# Design review: an antibody Fv against a phage tail protein

The target is a phage tail protein from Gammaproteobacteria, possibly a single domain of it. The site is largely helical and rich in methionine and other nonpolar residues, with several charged side chains among them.

Target sequence: MAKVTELKKPIKRGEKEITSINFQEPNSGSLRGLELMAIMRMDVTQVRKLVPRISDITEAEFDTLCPADLASVCADVVGFFME

Starting Fv: VH: QVQLQESGPGLVKPSETLSLTCTVSGGSVRSRGATWGWIRQPPGKGLEWIGSIYAYDVTVYNPSLKSRVTISVDTSKNQFSLKMNSMTAADTAVYYCARVYSTIEKGPGITRSSYFDYWGQGTLVTVSS VL: QSALTQPPSVSGAPGQRVAISCTGSSAKIGAGSNVHWYQQLPRTAPKLLIYGSNKRASGVPDRFSGSQSGTSASLVITGLQPEDEADYFCQSIPLGTLTIVFGTGTKVTVL

A model of the two together, with the target as the first chain:
Amino acid sequence: MAKVTELKKPIKRGEKEITSINFQEPNSGSLRGLELMAIMRMDVTQVRKLVPRISDITEAEFDTLCPADLASVCADVVGFFME
Amino acid sequence: QVQLQESGPGLVKPSETLSLTCTVSGGSVRSRGATWGWIRQPPGKGLEWIGSIYAYDVTVYNPSLKSRVTISVDTSKNQFSLKMNSMTAADTAVYYCARVYSTIEKGPGITRSSYFDYWGQGTLVTVSS
Amino acid sequence: QSALTQPPSVSGAPGQRVAISCTGSSAKIGAGSNVHWYQQLPRTAPKLLIYGSNKRASGVPDRFSGSQSGTSASLVITGLQPEDEADYFCQSIPLGTLTIVFGTGTKVTVL
Repeated sequence: MAKVTELKKPIKRGEKEITSINFQEPNSGSLRGLELMAIMRMDVTQVRKLVPRISDITEAEFDTLCPADLASVCADVVGFFME
Repeated sequence: QVQLQESGPGLVKPSETLSLTCTVSGGSVRSRGATWGWIRQPPGKGLEWIGSIYAYDVTVYNPSLKSRVTISVDTSKNQFSLKMNSMTAADTAVYYCARVYSTIEKGPGITRSSYFDYWGQGTLVTVSS
Repeated sequence: QSALTQPPSVSGAPGQRVAISCTGSSAKIGAGSNVHWYQQLPRTAPKLLIYGSNKRASGVPDRFSGSQSGTSASLVITGLQPEDEADYFCQSIPLGTLTIVFGTGTKVTVL
């Protein structure tokens, strides 16, 4: 089940602006080598590693998220582990 | 409607390992977002959360018990289980399995909820030589 | 491990109002953490009574209500009935953790 995170501060990609992130549901491949407990706690380092595996956002682009958007991304990612 | 039933030994010797299973009926142990938990209650005392297992087999344990607890899922039997090593008399309790309903809500900030919406009947485990 | 604090017991006559407090640090009860309540009738498993601090579980009579303010939560029973005699437990998740914490429990006695 995919999830969409709307961004308050768009990501700039050249002349384009990305206003939302489409996350694909994780699987054992995309979760390989990650600290899943840390992701559940919203550890930014681990979430940063997962995001590029399940979306078209790079780590560099993730690093530009404002604090509110970072929290929103973390919450949506954690939502894949629960109802 | 989901129903839960604990099974396992009622008597465990000191230093041995407790092994309990919880059989899920009326639903799949691997249903989307399914989260399962174990709780215990010493006779005449309060409730103590032991641990929970989330999607992708992510386990979270009570810090005071973490070193000796393992929770796992057996999809083929539609069960989840608890193993607790090094049992002592202090571990004598009724053990409950339960379904966990967990949510994260966005608002002014982030709000977490986890609660137990279905419980098994409980099984008494006595630790005695 | 730290529990949420509840009074050990409360009592009331049939038809009266009783209230059960549930208190903890701001990490345990506060912004970002909801409080849930369970009823445990004698020699039975607990059952969910209130979730999300103030929502009644299915089948729970409207004489049961919950609220949360600051670092405290409350369960109120109005129109107390003999069948409400039970142990009641609150529960939350301390902020910044995934751990689940129960309250110390309150025995409600109907006089």

HC and LC mark the binder's heavy and light chains, numbered sequentially and not by an antibody scheme. Every structure and outcome here reflects a model's prediction, not a laboratory measurement.

## Round 1: HC V58F and T103F

With HC V58F in CDR-H2 and T103F in CDR-H3, predicted binding is reduced relative to the start. HC V58 lies against target L36, M37 and F81, whereas the phenylalanine trades F81 for M40. HC 103 loses its faint contact with target M82, and neighboring contacts shift. The ring may fit position 58 less well than valine, though the edits are not separated here.

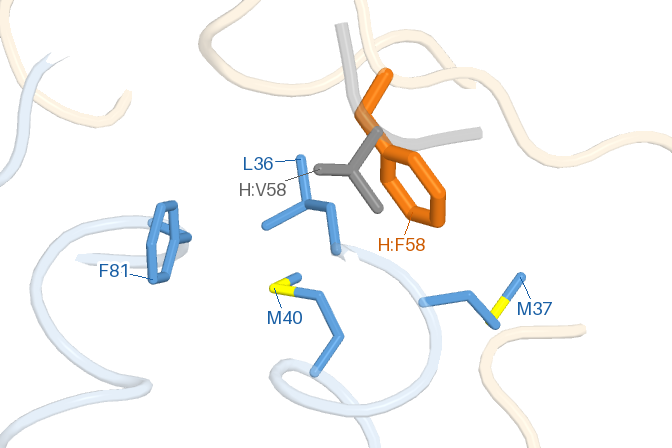
HC V58F beside target L36, M37, M40 and F81, with the old side chain gray, the new one orange and target residues blue. Here and below, any dashes link polar atoms that lie close in one sampled model; the text goes by what most predictions agree on, which may be fewer bonds.

## Round 2: HC Y56Q, I104R and K106M

HC Y56Q in CDR-H2, with I104R and K106M in CDR-H3, gives a far poorer predicted binder. Originally, HC Y56 meets target P26, L31 and F81, while HC I104 sits among target M42, A75, V78 and M82. HC K106 hydrogen-bonds to target S72 and forms a salt bridge with D76. The variant cannot be placed reliably. Putting a charge into a nonpolar patch and removing a salt bridge are both plausible costs.

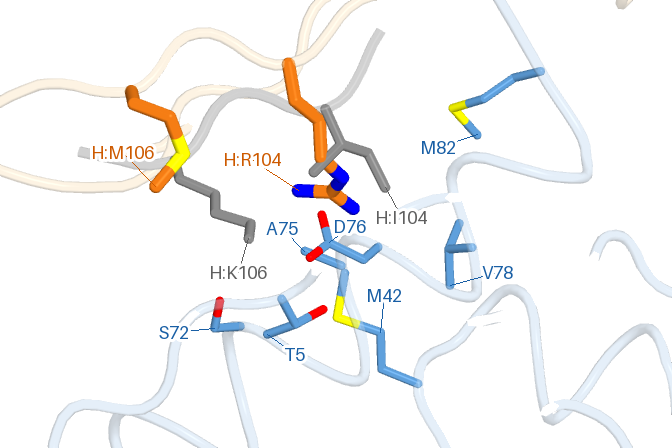
HC I104R and K106M, overlaid on the earlier pose, near target M42, S72, A75, D76, V78 and M82.

## Round 3: HC Y56R and S102G, LC L98F

Combining HC Y56R and S102G with LC L98F makes the modelled interface deteriorate sharply. Besides the tyrosine, these edits replace a CDR-H3 serine resting on target M82 and a CDR-L3 leucine against target M40 and R41. The model finds no dependable binding arrangement, so the new contacts are unknown and no single edit can be blamed.

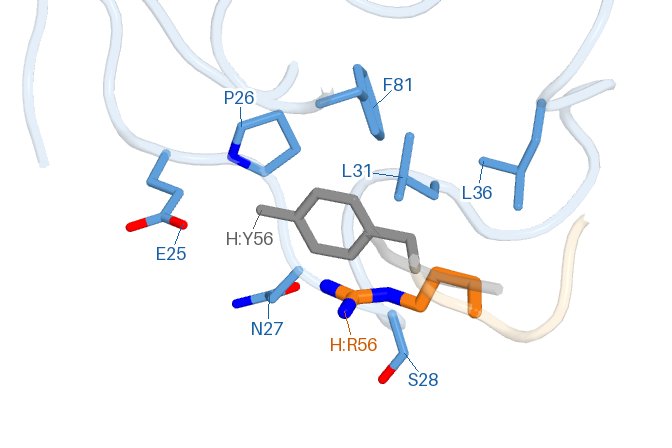
HC Y56R with target E25, P26, L31, L36 and F81.

## Round 4: HC Y56R

With HC Y56R alone, the Fv is predicted to bind more weakly. Arginine preserves the hydrogen bond to the target P26 backbone and the contact with F81, but loses L31. An aromatic ring probably suits this nonpolar surface better than a flexible, charged chain. The loss is smaller than in round 3, suggesting that the other edits there add to the damage.

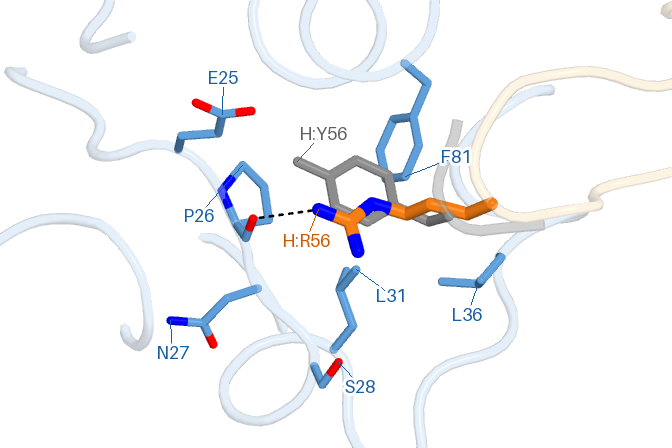
HC Y56R near target P26, L31 and F81.

## Round 5: HC Y56R, Y101G and R112K

HC Y56R now joins the CDR-H3 edits Y101G and R112K, and predicted binding is greatly reduced. In the starting design, HC Y101 leans on target E83 and HC R112 hydrogen-bonds to the target M40 backbone. The variant's placement is too uncertain to read. Glycine may loosen the loop, and lysine may not reproduce arginine's bonding geometry.

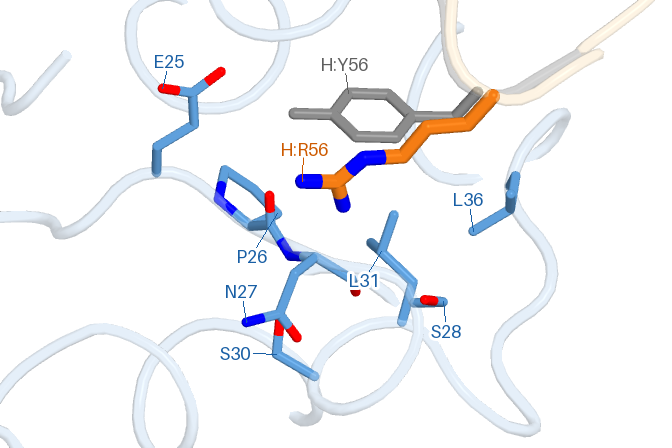
HC Y56R, superimposed on the earlier pose, beside target E25, P26, L31 and L36.

## Round 6: HC S102A

HC S102A in CDR-H3 yields a better predicted binder. Alanine keeps serine's contact with target M82, and its backbone gains a hydrogen bond to the backbone of target E83. A small nonpolar side chain probably suits the methionine better than a hydroxyl does, and may help seat the loop. The edit is carried forward in the best design so far.

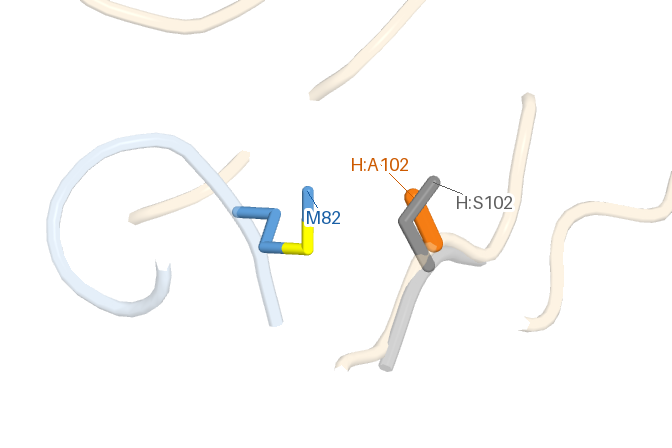
HC S102A next to target M82.

## Round 7: HC T103F

Adding HC T103F leaves predicted binding essentially unchanged. Threonine only grazes target M82 and E83, while phenylalanine settles against E83. This CDR-H3 position evidently has room for a ring but gains little from it, and the edit is not kept. That tolerance points toward HC V58F as the likelier problem in round 1, although the background differs.

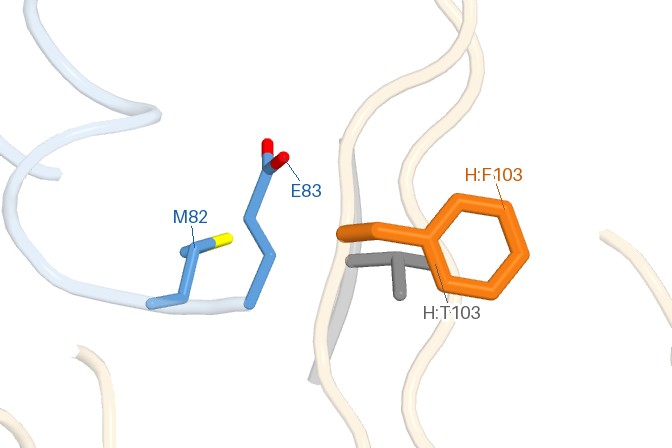
HC T103F with target M82 and E83.

## Round 8: HC T103P

With HC T103P, the modelled interface deteriorates severely. Threonine's contacts with target M82 and E83 are marginal, yet the proline variant has no trustworthy docked position. Since phenylalanine is tolerated, the cause probably lies in the backbone. Proline restricts its angles and removes an amide hydrogen, which could displace the flanking HC A102 and I104.

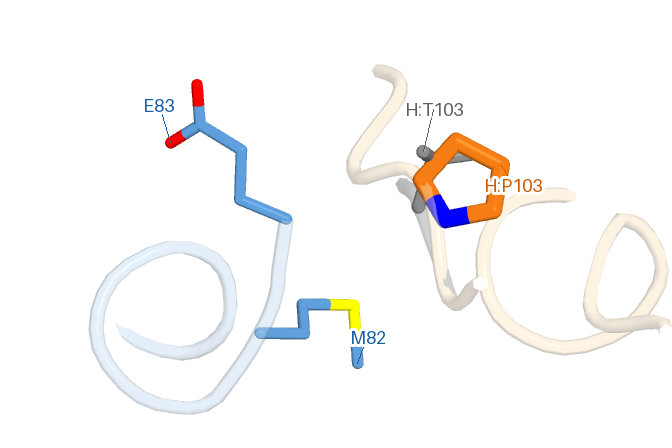
HC T103P, placed on the earlier pose, near target M82 and E83.

## Round 9: HC R32N, T103S and I110V

The variant carrying HC R32N in CDR-H1 and T103S and I110V in CDR-H3 is predicted to bind more weakly. HC R32 contacts target M1 and forms a salt bridge with E25, while the shorter, neutral asparagine only brushes them. HC S103 remains peripheral, and HC V110 rests on target A75. The backbone bond to target E83 moves from HC A102 to HC G33. The lost salt bridge is a reasonable suspect, but it is not tested alone.

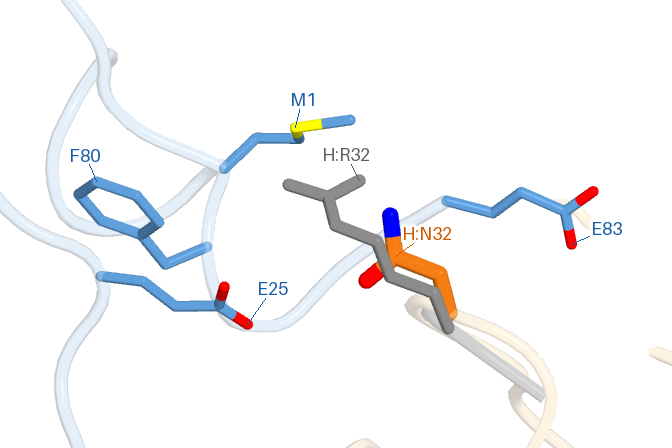
HC R32N beside target M1, E25, F80 and E83.

## Round 10: LC L98E

Predicted binding is reduced by LC L98E in CDR-L3. Like leucine, glutamate lies against target M40 and R41, but it forms no salt bridge with the arginine. HC V60 also loses its contact with target M37. This spot appears to prefer a nonpolar side chain despite the nearby positive charge.

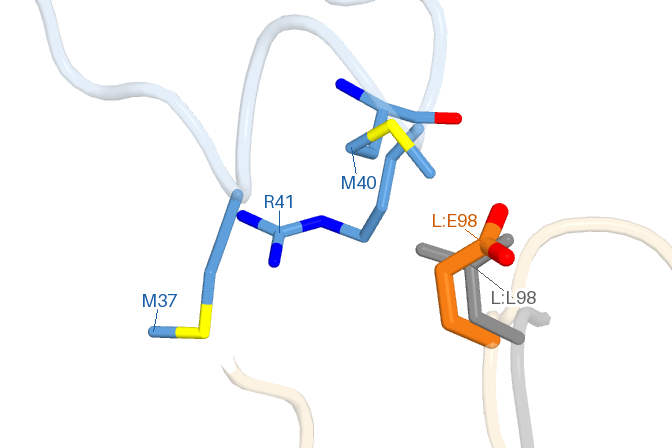
LC L98E near target M37, M40 and R41.

## Round 11: HC A55R, LC N34Y

With HC A55R in CDR-H2 and LC N34Y in CDR-L1, the modelled interface improves. HC A55 contacts only target F81. Arginine stays against F81, reaches target E25 for a salt bridge and hydrogen-bonds to the backbones of F80 and E83. Elsewhere, target E83 gains contact with HC R32 and loses it with HC Y101 and A102.

LC 34 has no consistent target contact before or after, so the arginine is the likelier contributor, though neither edit is isolated. Both join the best design so far.

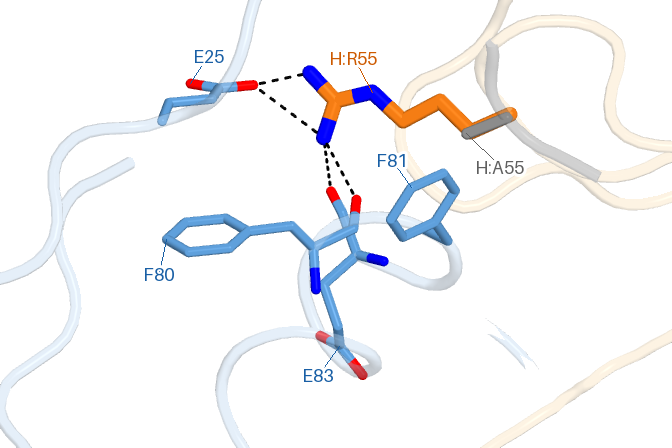
HC A55R among target E25, F80, F81 and E83.

## Round 12: HC T35I, LC G96P

HC T35I in CDR-H1 and LC G96P in CDR-L3 leave predicted binding about the same. Neither original residue steadily engages the target. Isoleucine now reaches target M82 and proline skims target R41, while HC Y56 loses its packing against target P26. Gains and losses may cancel, and the pair is not retained.

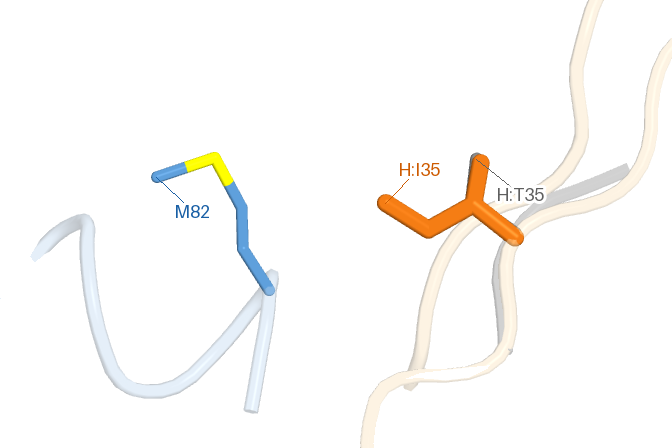
HC T35I beside target M82.

## Round 13: HC R112M, LC K28L and S53N

Together, HC R112M, LC K28L and LC S53N make a poorer predicted binder. Methionine cannot supply arginine's hydrogen bond to the target M40 backbone and makes only glancing contact with target M82. The LC positions, in CDR-L1 and CDR-L2, stay off the interface. The missing bond is the most direct explanation, although indirect LC effects remain possible.

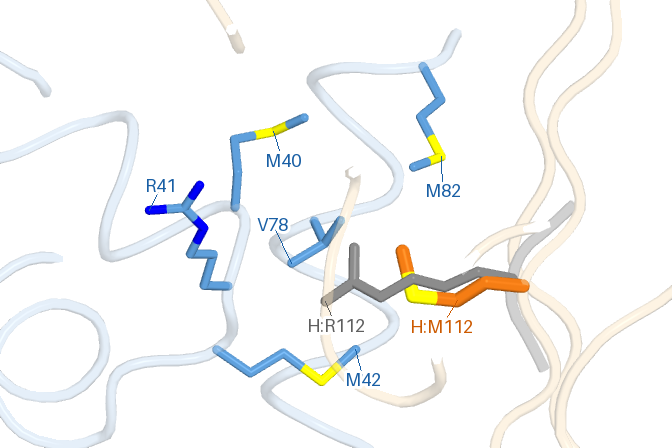
HC R112M with target M40, R41, M42, V78 and M82.

## Round 14: HC G109F

After HC G109F in CDR-H3, predicted binding is effectively unchanged. Neither residue holds a contact with the target, and the neighboring HC I110 loses its contact with target A71. The added ring appears to find no partner, so glycine stays.

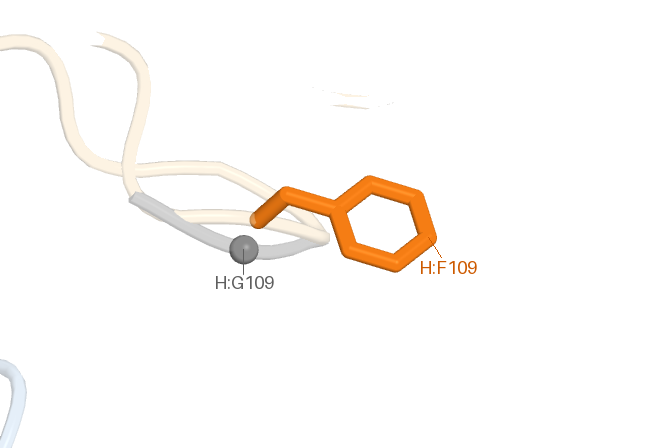
HC G109F, with no target residue close enough to be drawn.

## Round 15: HC Y56L and I110V

With HC Y56L and I110V, the Fv is predicted to bind much more weakly. Leucine retains target F81 but gives up L31 and P26, including the backbone hydrogen bond. Valine keeps isoleucine's contacts with target A71 and A75 and adds M42. Taken with round 4, this suggests that losing tyrosine's reach and polar tip is the main cost, though valine may contribute.

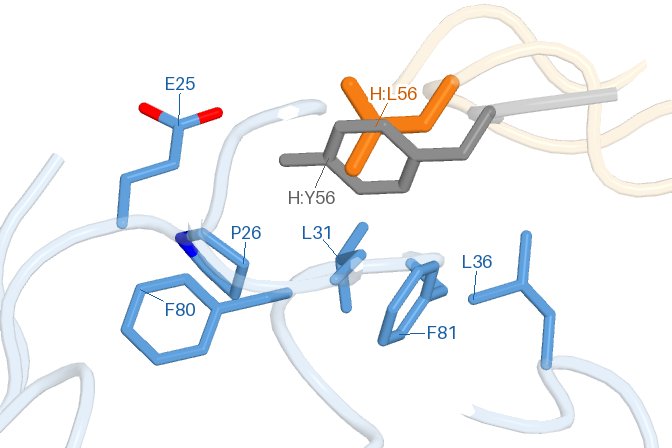
HC Y56L near target P26, L31 and F81.

## Round 16: HC T35I and S114A, LC T99V

With HC T35I, HC S114A and LC T99V, the Fv is predicted to bind more tightly. Isoleucine again adds a contact with target M82. HC 114 in CDR-H3 and LC 99 in CDR-L3 have no lasting target contact in either form. Because HC T35I also appears in the neutral round 12, contacts alone do not explain the gain. All three edits are kept.

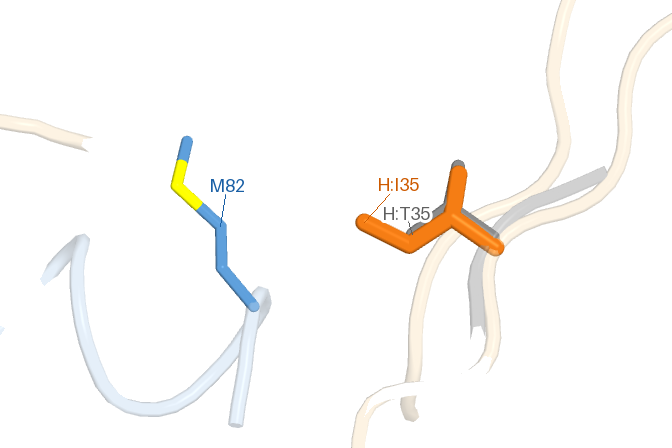
HC T35I next to target M82.

## The resulting design

The best design overall comes from round 16 and carries HC T35I, A55R, S102A and S114A with LC N34Y and T99V. It is a far better predicted binder than the start, and its interface is modelled with confidence.

Final Fv: VH: QVQLQESGPGLVKPSETLSLTCTVSGGSVRSRGAIWGWIRQPPGKGLEWIGSIYRYDVTVYNPSLKSRVTISVDTSKNQFSLKMNSMTAADTAVYYCARVYATIEKGPGITRSAYFDYWGQGTLVTVSS VL: QSALTQPPSVSGAPGQRVAISCTGSSAKIGAGSYVHWYQQLPRTAPKLLIYGSNKRASGVPDRFSGSQSGTSASLVITGLQPEDEADYFCQSIPLGTLVIVFGTGTKVTVL

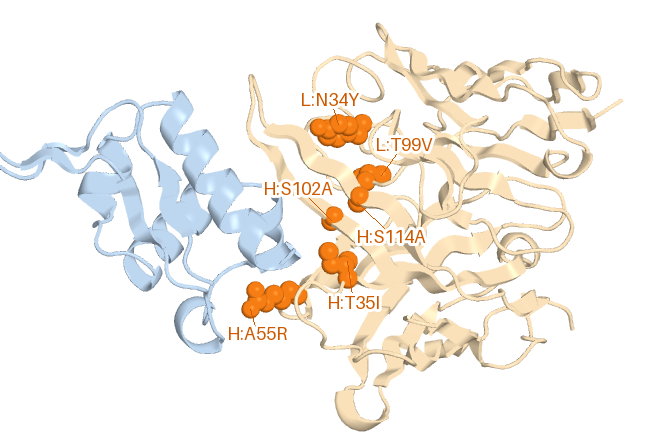
The final complex, with the target pale blue, the binder pale orange and side chains that differ from the start as orange spheres.

## What this target wants from a binder

The predictions favor a nonpolar core supplied mostly by the HC. Tyrosine at HC 56 spans target P26, L31 and F81, and every variant replacing it fares worse. Compact valines at HC 58 and 60 cover target M37. HC I35, Y54, A102 and I104 surround target M82, HC I110 lies along target M42, A71 and A75, and LC L98 meets target M37 and M40.

Around this core, the favored design places long basic side chains at acids and backbone carbonyls. HC R32 and R55 pair with target E25, HC K106 with target D76, and HC R112 with the target M40 backbone. Support for these roles comes from modelled contacts and combined edits.

The predictions argue against arginine at HC 56, proline at HC 103 and glutamate at LC 98, and less directly against bulk at HC 58 or charge at HC 104. Phenylalanine at HC 103 or 109 is tolerated but brings no predicted benefit.